Minibinder variants against an RNA-binding protein from Sulfolobaceae

The target was an RNA-binding protein from Sulfolobaceae: MKLSNLSIIIFCHETENKDKILVALGDFFGSILKSSELIETKAEGHYGNSIEIIEYKLSGKNATEVANKIFNSFDYADLILLLSTLDERMEGSKLHLRIDKQRFIAEKKISLKDGDDIIKIIMSFKGKVTEQLKEELKQIANRNLHT

The starting design was a minibinder of 90 residues: GLSIFERIMFALIRFLMANGLINEAHAQALERLLRHVKRQRIRAGIPDNAESNKRAIRKIFKQFMAVIGLADGEEADRIFDRFLREAGVQ

Modelled complex:
């Protein structure tokens, strides 16, 4: 399946080590992130706390390549969770994923997480893809199934 | 201790494993899915109630079995009914 674009969005609190986050992204995704548009925004809270919002935007072939790497990185349990909740995560032709930030930093592992302290991934697909995506994810899950 | 939801969840997984109905990878996936549902129910303010939990876990179990291709909805209901009888889940 082909994407129009893909965004990786990280919320970095003022007490966090931004370099660890960037190193983990570089280690996992490699040089393809160098082709992204990098957008950094600093948001100030009402009480003076700050959050840096880091967004990597990829388009076309590079977005598709990164999406494929992400899907192939999920373990079986996460693929089944994603399949079982896919309709809730789709908004039109966009898939919204919430990835465990701390596990990604520590282990370079893509894993689904509910709640806060996540990496947000938004995938914009070309056309209506929900059924094609279900089929592709089932194929990946079947390949990953081990006892 | 464990919540009522968790007791039913683990009893179900033990039952399915003991009867050879799922393997270890399936068990891990089912637990992950049910913990996701438990978290959503807590956020929605749904009390930890045995009958409500059984209904929610049955619904998710049927969906899970269909997704992994091991049982249709009718067969999954029969398996869950057997679980409720044999495990004595209150």
């Amino acid at each position: 399946m082909k994407l129009s674009n893909l965004s990786i969005i990280i919320f970095c609190h003022e007490t966090e080590n931004k370099d660890k986050i960037l190193v983990a992204l570089g280690d996992f995704f490699g040089s393809i992130l160098k082709s992204s548009e990098l957008i950094e925004t600093k948001a100030e809270g009402h009480y003076g706390n700050s959050i840096e919002i880091i967004e990597y935007k990829l388009s076309g072939k590079n977005a598709t390549e990164v999406a494929n790497k992400i899907f192939n990185s999920f373990d079986y349990a996460d693929l089944i969770l994603l399949l079982s909740t896919l309709d809730e995560r789709m908004e039109g032709s966009k898939l919204h994923l919430r990835i465990d930030k701390q596990r990604f930093i520590a282990e370079k592992k893509i894993s689904l997480k509910d709640g806060d302290d996540i990496i947000k991934i938004i995938m914009s697909f070309k056309g209506k893809v929900t059924e094609q995506l279900k089929e592709e994810l089932k194929q990946i899950a079947n390949r990953n199934l081990h006892t | 201790g464990l919540s009522i939801f968790e007791r039913i969840m683990f009893a179900l997984i033990r039952f399915l494993m003991a009867n050879g109905l799922i393997n270890e990878a399936h068990a891990q996936a089912l637990e992950r899915l049910l913990r996701h549902v438990k978290r959503q129910r807590i956020r929605a303010g749904i009390p930890d109630n045995a009958e409500s939990n059984k209904r929610a876990i049955r619904k998710i179990f049927k969906q899970f079995m269909a997704v992994i291709g091991l049982a249709d909805g009718e067969e999954a209901d029969r398996i869950f009914d057997r679980f409720l009888r044999e495990a004595g889940v209150q």

All structures and effects on binding came from a model's predictions of the complex, and none was measured.

Step 1 introduced F64L in the binder's third helix, and predicted binding was weaker. F64 had rested against the target's I80, whereas the leucine variant could not be placed on the target with confidence. Leucine is hydrophobic too, but its shorter, branched side chain may have filled the space less well than the ring. The starting design remained the incumbent, the best variant so far.

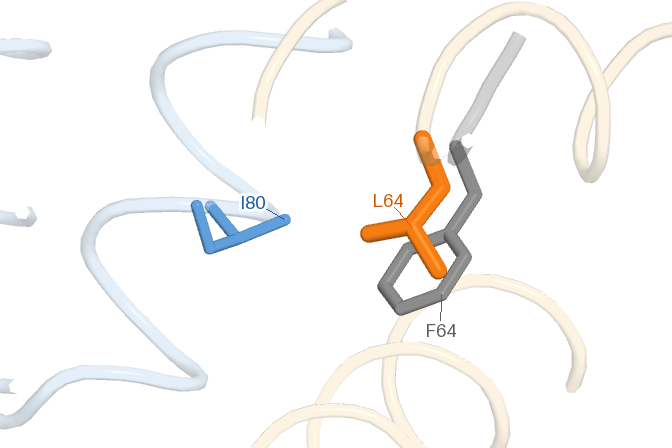
F64L is shown beside the target's I80, with the old side chain in gray, the new one in orange and the target in blue. Dashes in these pictures mark polar contacts in a single prediction; the description keeps to bonds found in a majority of the models.

With H26M, in the binder's second helix, step 2 left predicted affinity about the same. Histidine and methionine both lay against the target's Y76, which suggested that this contact did not depend on histidine's ring or its ability to form hydrogen bonds. The mutation was not kept.

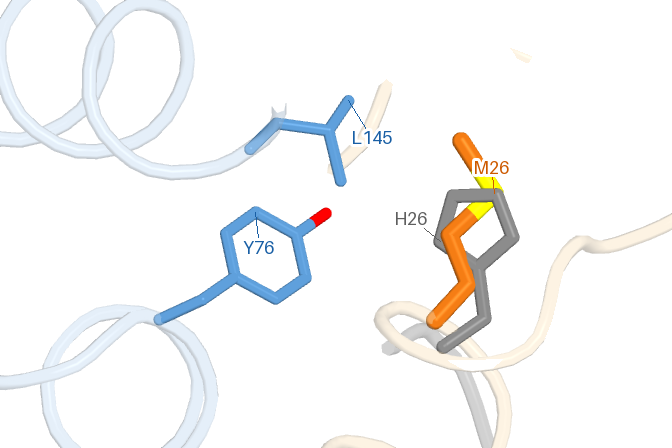
H26M is shown with the target's Y76 and L145.

In step 3, I68R in the third helix made the modelled interface deteriorate sharply. The isoleucine had packed against the target's I80, and with arginine the model found no reliable binding arrangement. A long, charged side chain was probably hard to accommodate beside that nonpolar residue. The incumbent stood.

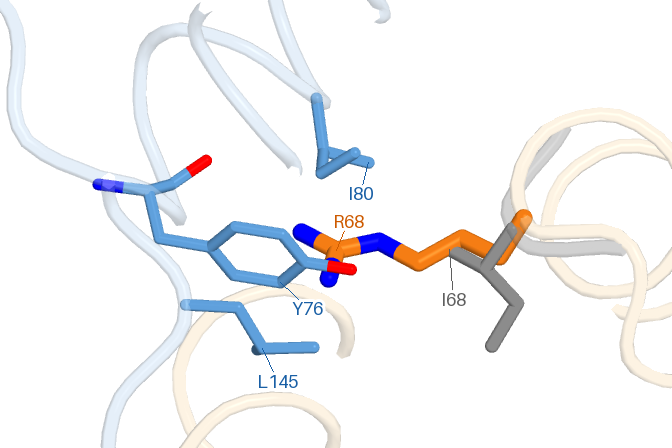
The I68R variant is laid onto the earlier design's pose, beside the target's Y76, I80 and L145.

Step 4, R43K in the second helix, had essentially no predicted effect. The arginine had only grazed the target's D114, and the lysine made no lasting contact with the target. The exchange preserved the positive charge at a position with apparently little to lose, and it was not carried forward.

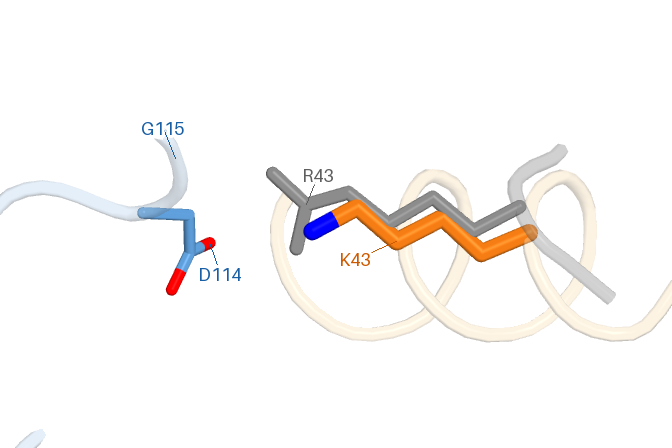
R43K appears with the target's D114 and G115.

N23L altered a binder loop in step 5, and predicted binding was much as before. The asparagine had no consistent partner on the target, while the leucine just reached the target's L145. So light a hydrophobic touch seemed to add little, and N23 stayed.

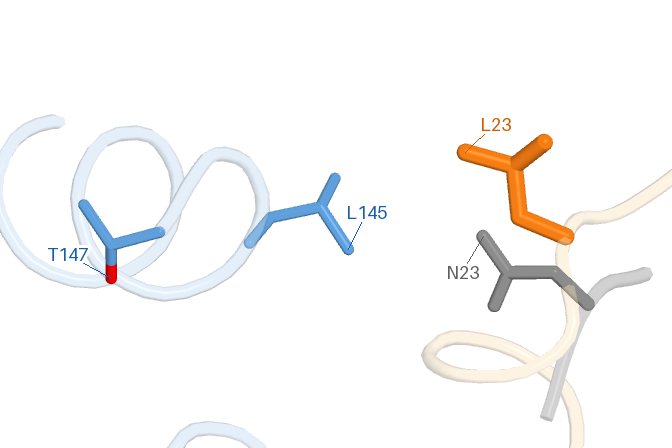
N23L is shown near the target's L145 and T147.

Step 6 placed I68T in the third helix, and the modelled interface improved. Where isoleucine had pressed against the target's I80, threonine only brushed I80 and Y76, and the binder's Q63 gained a contact with the target's S84. A smaller side chain may have let the helix settle more favorably, a reading consistent with the poor result for bulky arginine. The I68T variant became the incumbent.

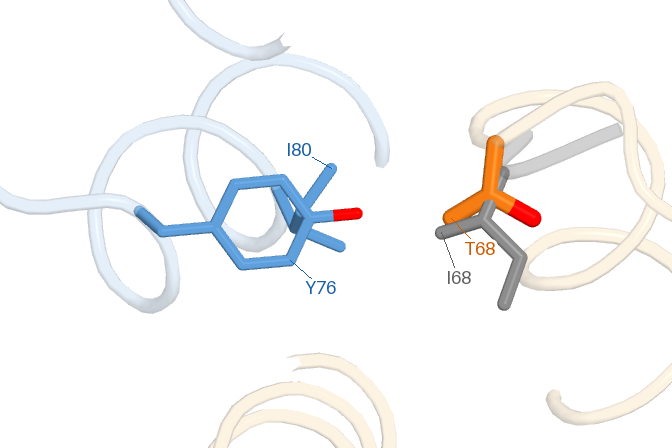
I68T is drawn alongside the target's Y76 and I80.

The predicted effect of step 7, A25F near the start of the second helix, was negative. The alanine had sat against the target's Y76, but the phenylalanine lay against the target's L145 instead. The rigid ring may have been too large for the place that the methyl group had occupied, and its new contact apparently did not compensate. The mutation was dropped.

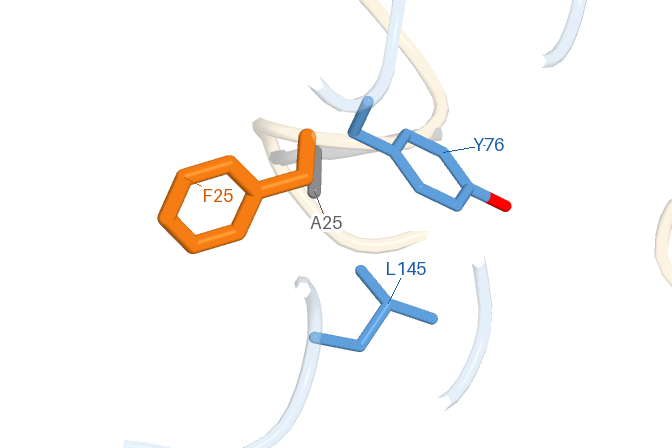
A25F is shown with the target's Y76 and L145.

Step 8 made G1N at the binder's amino terminus, with no appreciable change in predicted affinity. Neither residue at this loop position held a contact with the target, so the mutation had no evident way to affect the interface. The incumbent was retained.

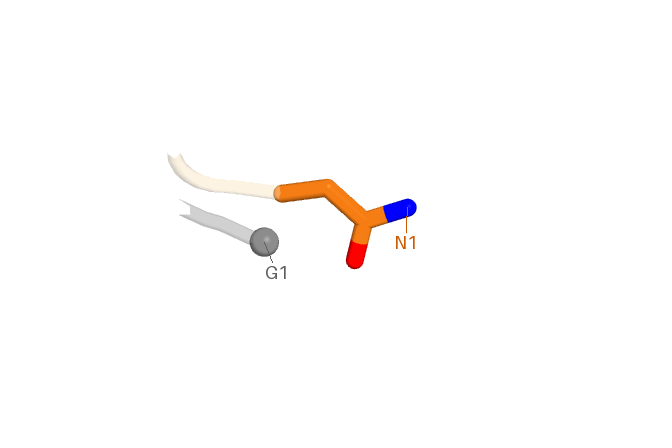
G1N is shown with no target residue close enough to be drawn.

In step 9, the second-helix variant A25L was predicted to bind about as well as the incumbent. Leucine preserved alanine's contact with the target's Y76 and added one with L145. Taken with A25F, this suggested that the position could accept more bulk provided it stayed against Y76, and that reaching L145 brought little. A25 was left in place.

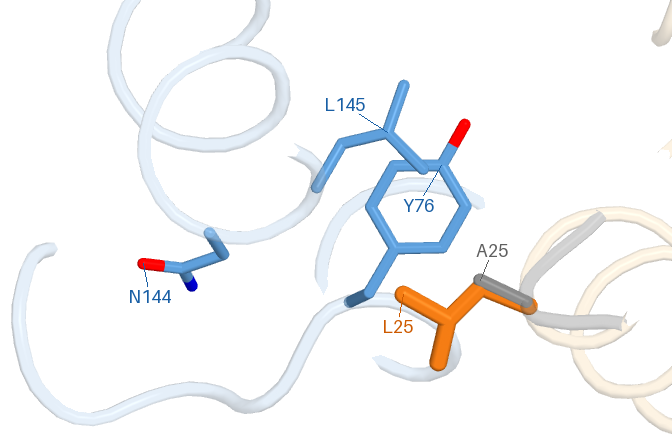
A25L appears with the target's Y76, N144 and L145.

Predicted affinity increased in step 10 with Q63K, in the third helix. The glutamine had packed against the target's S84 and hydrogen-bonded to its backbone, and the lysine kept only the packing. The contacts therefore did not explain the gain. A positive charge might have suited a target surface bearing several acidic residues, but no salt bridge from K63 appeared. The incumbent now carried I68T+Q63K.

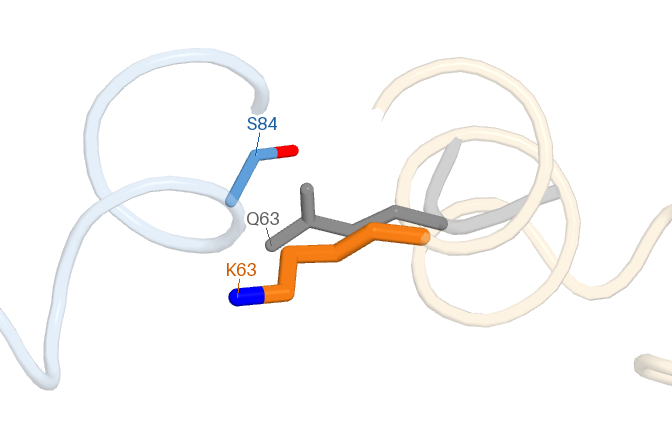
Q63K is shown next to the target's S84.

Step 11 put L33E in the second helix, and predicted binding was far weaker. The leucine had nestled against the target's L81 and S84, while the glutamate variant yielded no trustworthy placement on the target. Burying a carboxylate beside a leucine would strip it of water without supplying a countercharge, which probably accounted for the loss. The mutation was rejected.

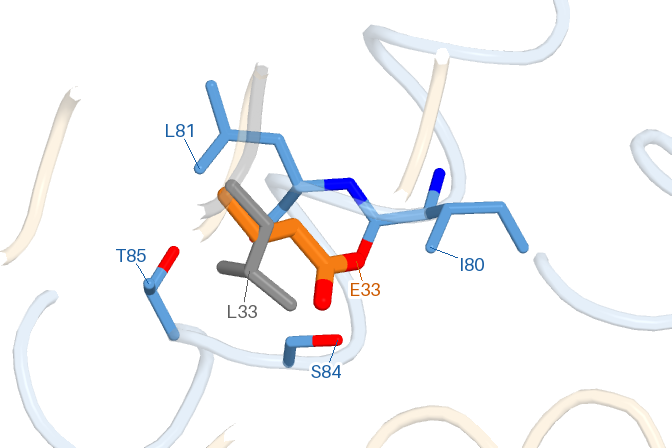
The L33E variant is laid onto the earlier design's pose, with the target's I80, L81, S84 and T85.

At the same position, step 12 tried L33I, and the variant was predicted to bind worse. The isoleucine still met the target's L81, but it exchanged the contact with S84 for one with I80. Isoleucine branches closer to the backbone than leucine, so the result suggested that shape mattered here as well as hydrophobicity. The incumbent kept L33.

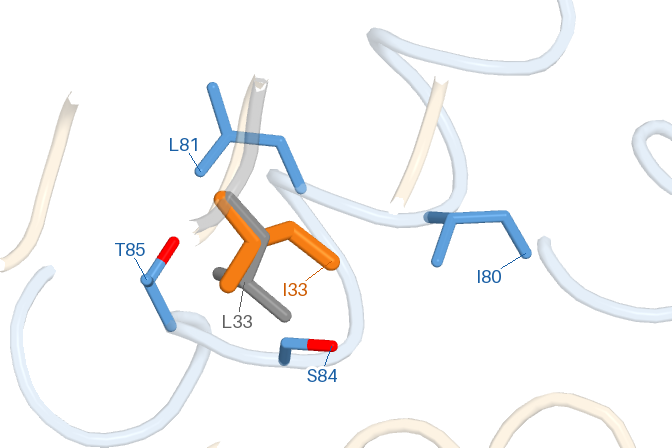
L33I is drawn with the target's I80, L81, S84 and T85.

H36N, one turn further along the second helix, caused a large decrease in predicted affinity in step 13. The histidine had both leaned on the target's L81 and hydrogen-bonded to D114. Asparagine kept only the L81 contact, probably because it was too short to span the two. Elsewhere, the binder's T68 lost contact with the target's I80, while K63 gained a hydrogen bond to the backbone of the target's S84. H36 was retained.

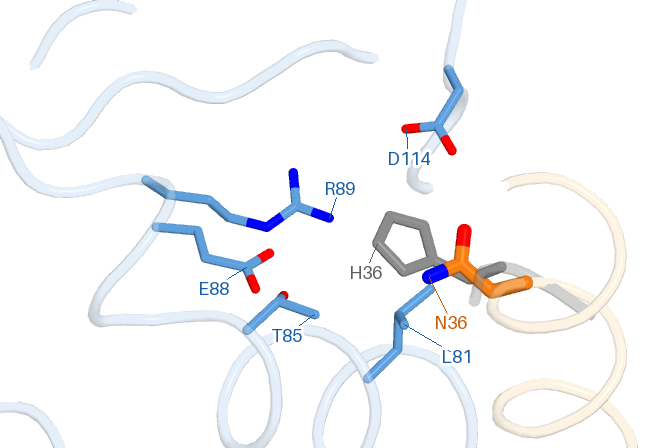
H36N is shown among the target's L81, T85, E88, R89 and D114.

Step 14 returned to the binder loop with N23D, and the modelled interface deteriorated. In the incumbent, N23 had lightly touched the target's L145, whereas the aspartate had no stable contact. The binder's A25 also came away from the target's Y76, although H26 gained a hydrogen bond to it. Since leucine had been tolerated here, the negative charge may have shifted the start of the neighboring helix. The mutation was set aside.

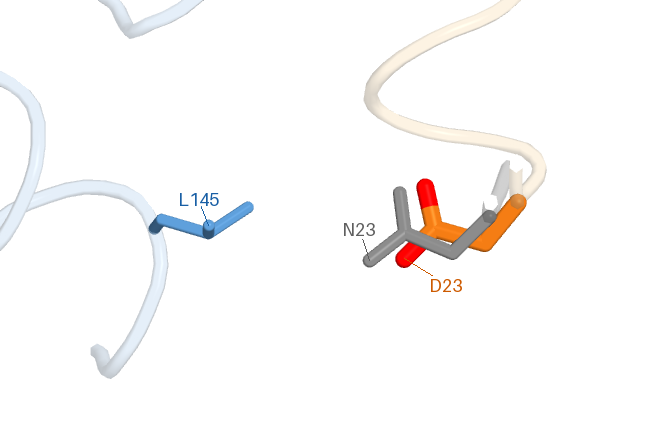
N23D appears near the target's L145.

In step 15, the predicted effect of F64N in the third helix was strongly negative. The ring's packing against the target's I80 dwindled to a glancing touch, and a new hydrogen bond from the binder's K63 to the backbone of the target's S84 did not make up for it. A small, polar amide probably left this hydrophobic patch poorly covered. The incumbent was unchanged.

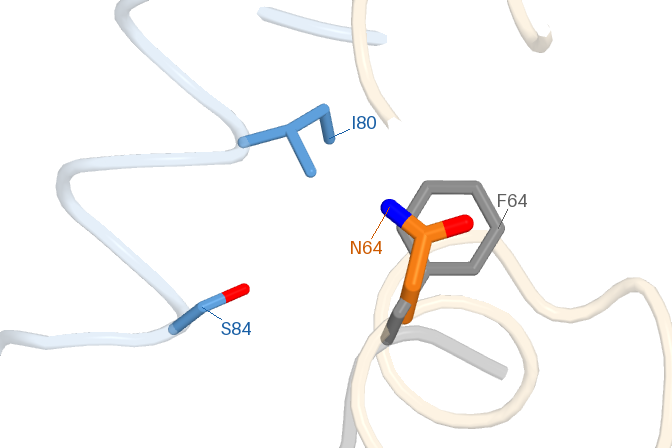
F64N is shown with the target's I80 and S84.

Step 16 brought I60Y into the third helix, and predicted binding was stronger. The isoleucine had scarcely reached the target's S84, but the tyrosine extended to E88, packing against it and forming a hydrogen bond. On the binder's second helix, H36 gained packing against the target's D114, and Q40 gained a hydrogen bond to the same residue. A long ring tipped with a hydroxyl seemed well suited to reaching the glutamate, and the added D114 contacts may have contributed too. I60Y joined the incumbent.

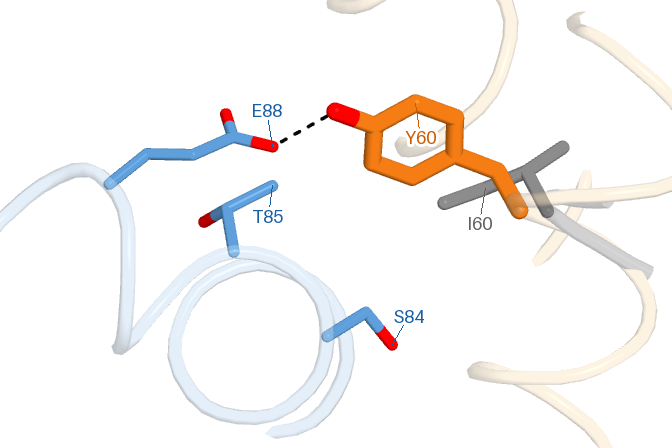
I60Y is drawn beside the target's S84, T85 and E88.

With F64M in the same helix, step 17 left predicted affinity essentially unchanged. Methionine only skimmed the target's I80 and S84, where phenylalanine had packed against I80, so the contacts alone did not explain the tolerance. Its long, flexible, nonpolar chain may have filled the space better than leucine or asparagine, although those were tried in earlier incumbents. F64 was kept.

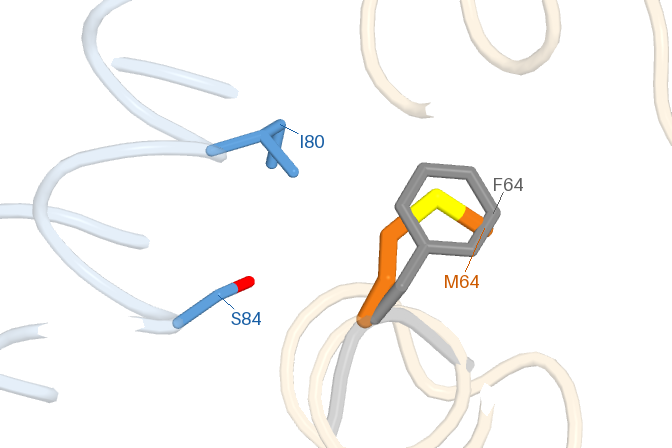
F64M appears with the target's I80 and S84.

The best design overall carried I60Y+Q63K+I68T, had a confidently modelled interface and was predicted to bind far better than the start: GLSIFERIMFALIRFLMANGLINEAHAQALERLLRHVKRQRIRAGIPDNAESNKRAIRKYFKKFMAVTGLADGEEADRIFDRFLREAGVQ

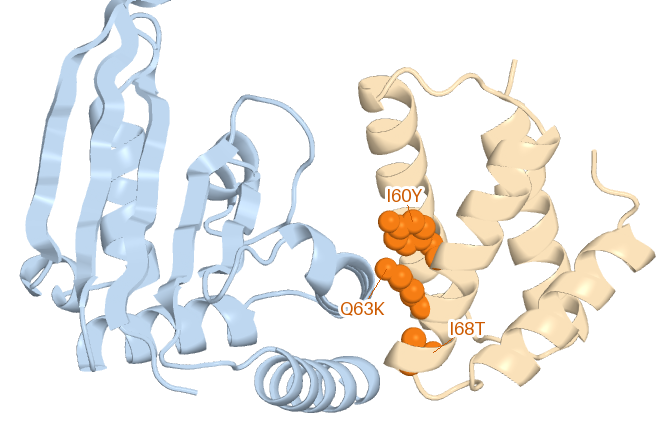
The whole final complex is shown with the target in pale blue, the binder in pale orange and the side chains that differ from the start as orange spheres.

The predictions favored a binder whose second and third helices covered the target's largely hydrophobic helical surface from Y76 to S84. The binder's A25, H26 and A29 lay against Y76, with A29 also meeting A77 and I80. Binder position 33 did best with leucine, near the target's L81 and S84, and position 64 with phenylalanine or methionine, next to I80. The binder's V67 covered I80 and L83, while position 68 favored the small threonine over isoleucine.

Around that patch, the predictions favored partners for the target's acidic residues. The binder's R32 formed a salt bridge with D78, its H36, R39 and Q40 converged on D114, and its Y60 reached E88. Direct comparisons supported histidine at 36 and tyrosine at 60, as well as lysine at 63, whereas the roles of A29, R32, R39, Q40 and V67 rested on modelled contacts alone.

The mutations tried at binder positions 1, 26 and 43 made little predicted difference, and reaching toward the target's L145 offered no evident gain. The predictions argued most strongly against glutamate at 33 or arginine at 68, both charges beside the hydrophobic patch, and against shortening H36 or F64 to asparagine. They also disfavored isoleucine at 33, leucine at 64, phenylalanine at 25 and aspartate at 23.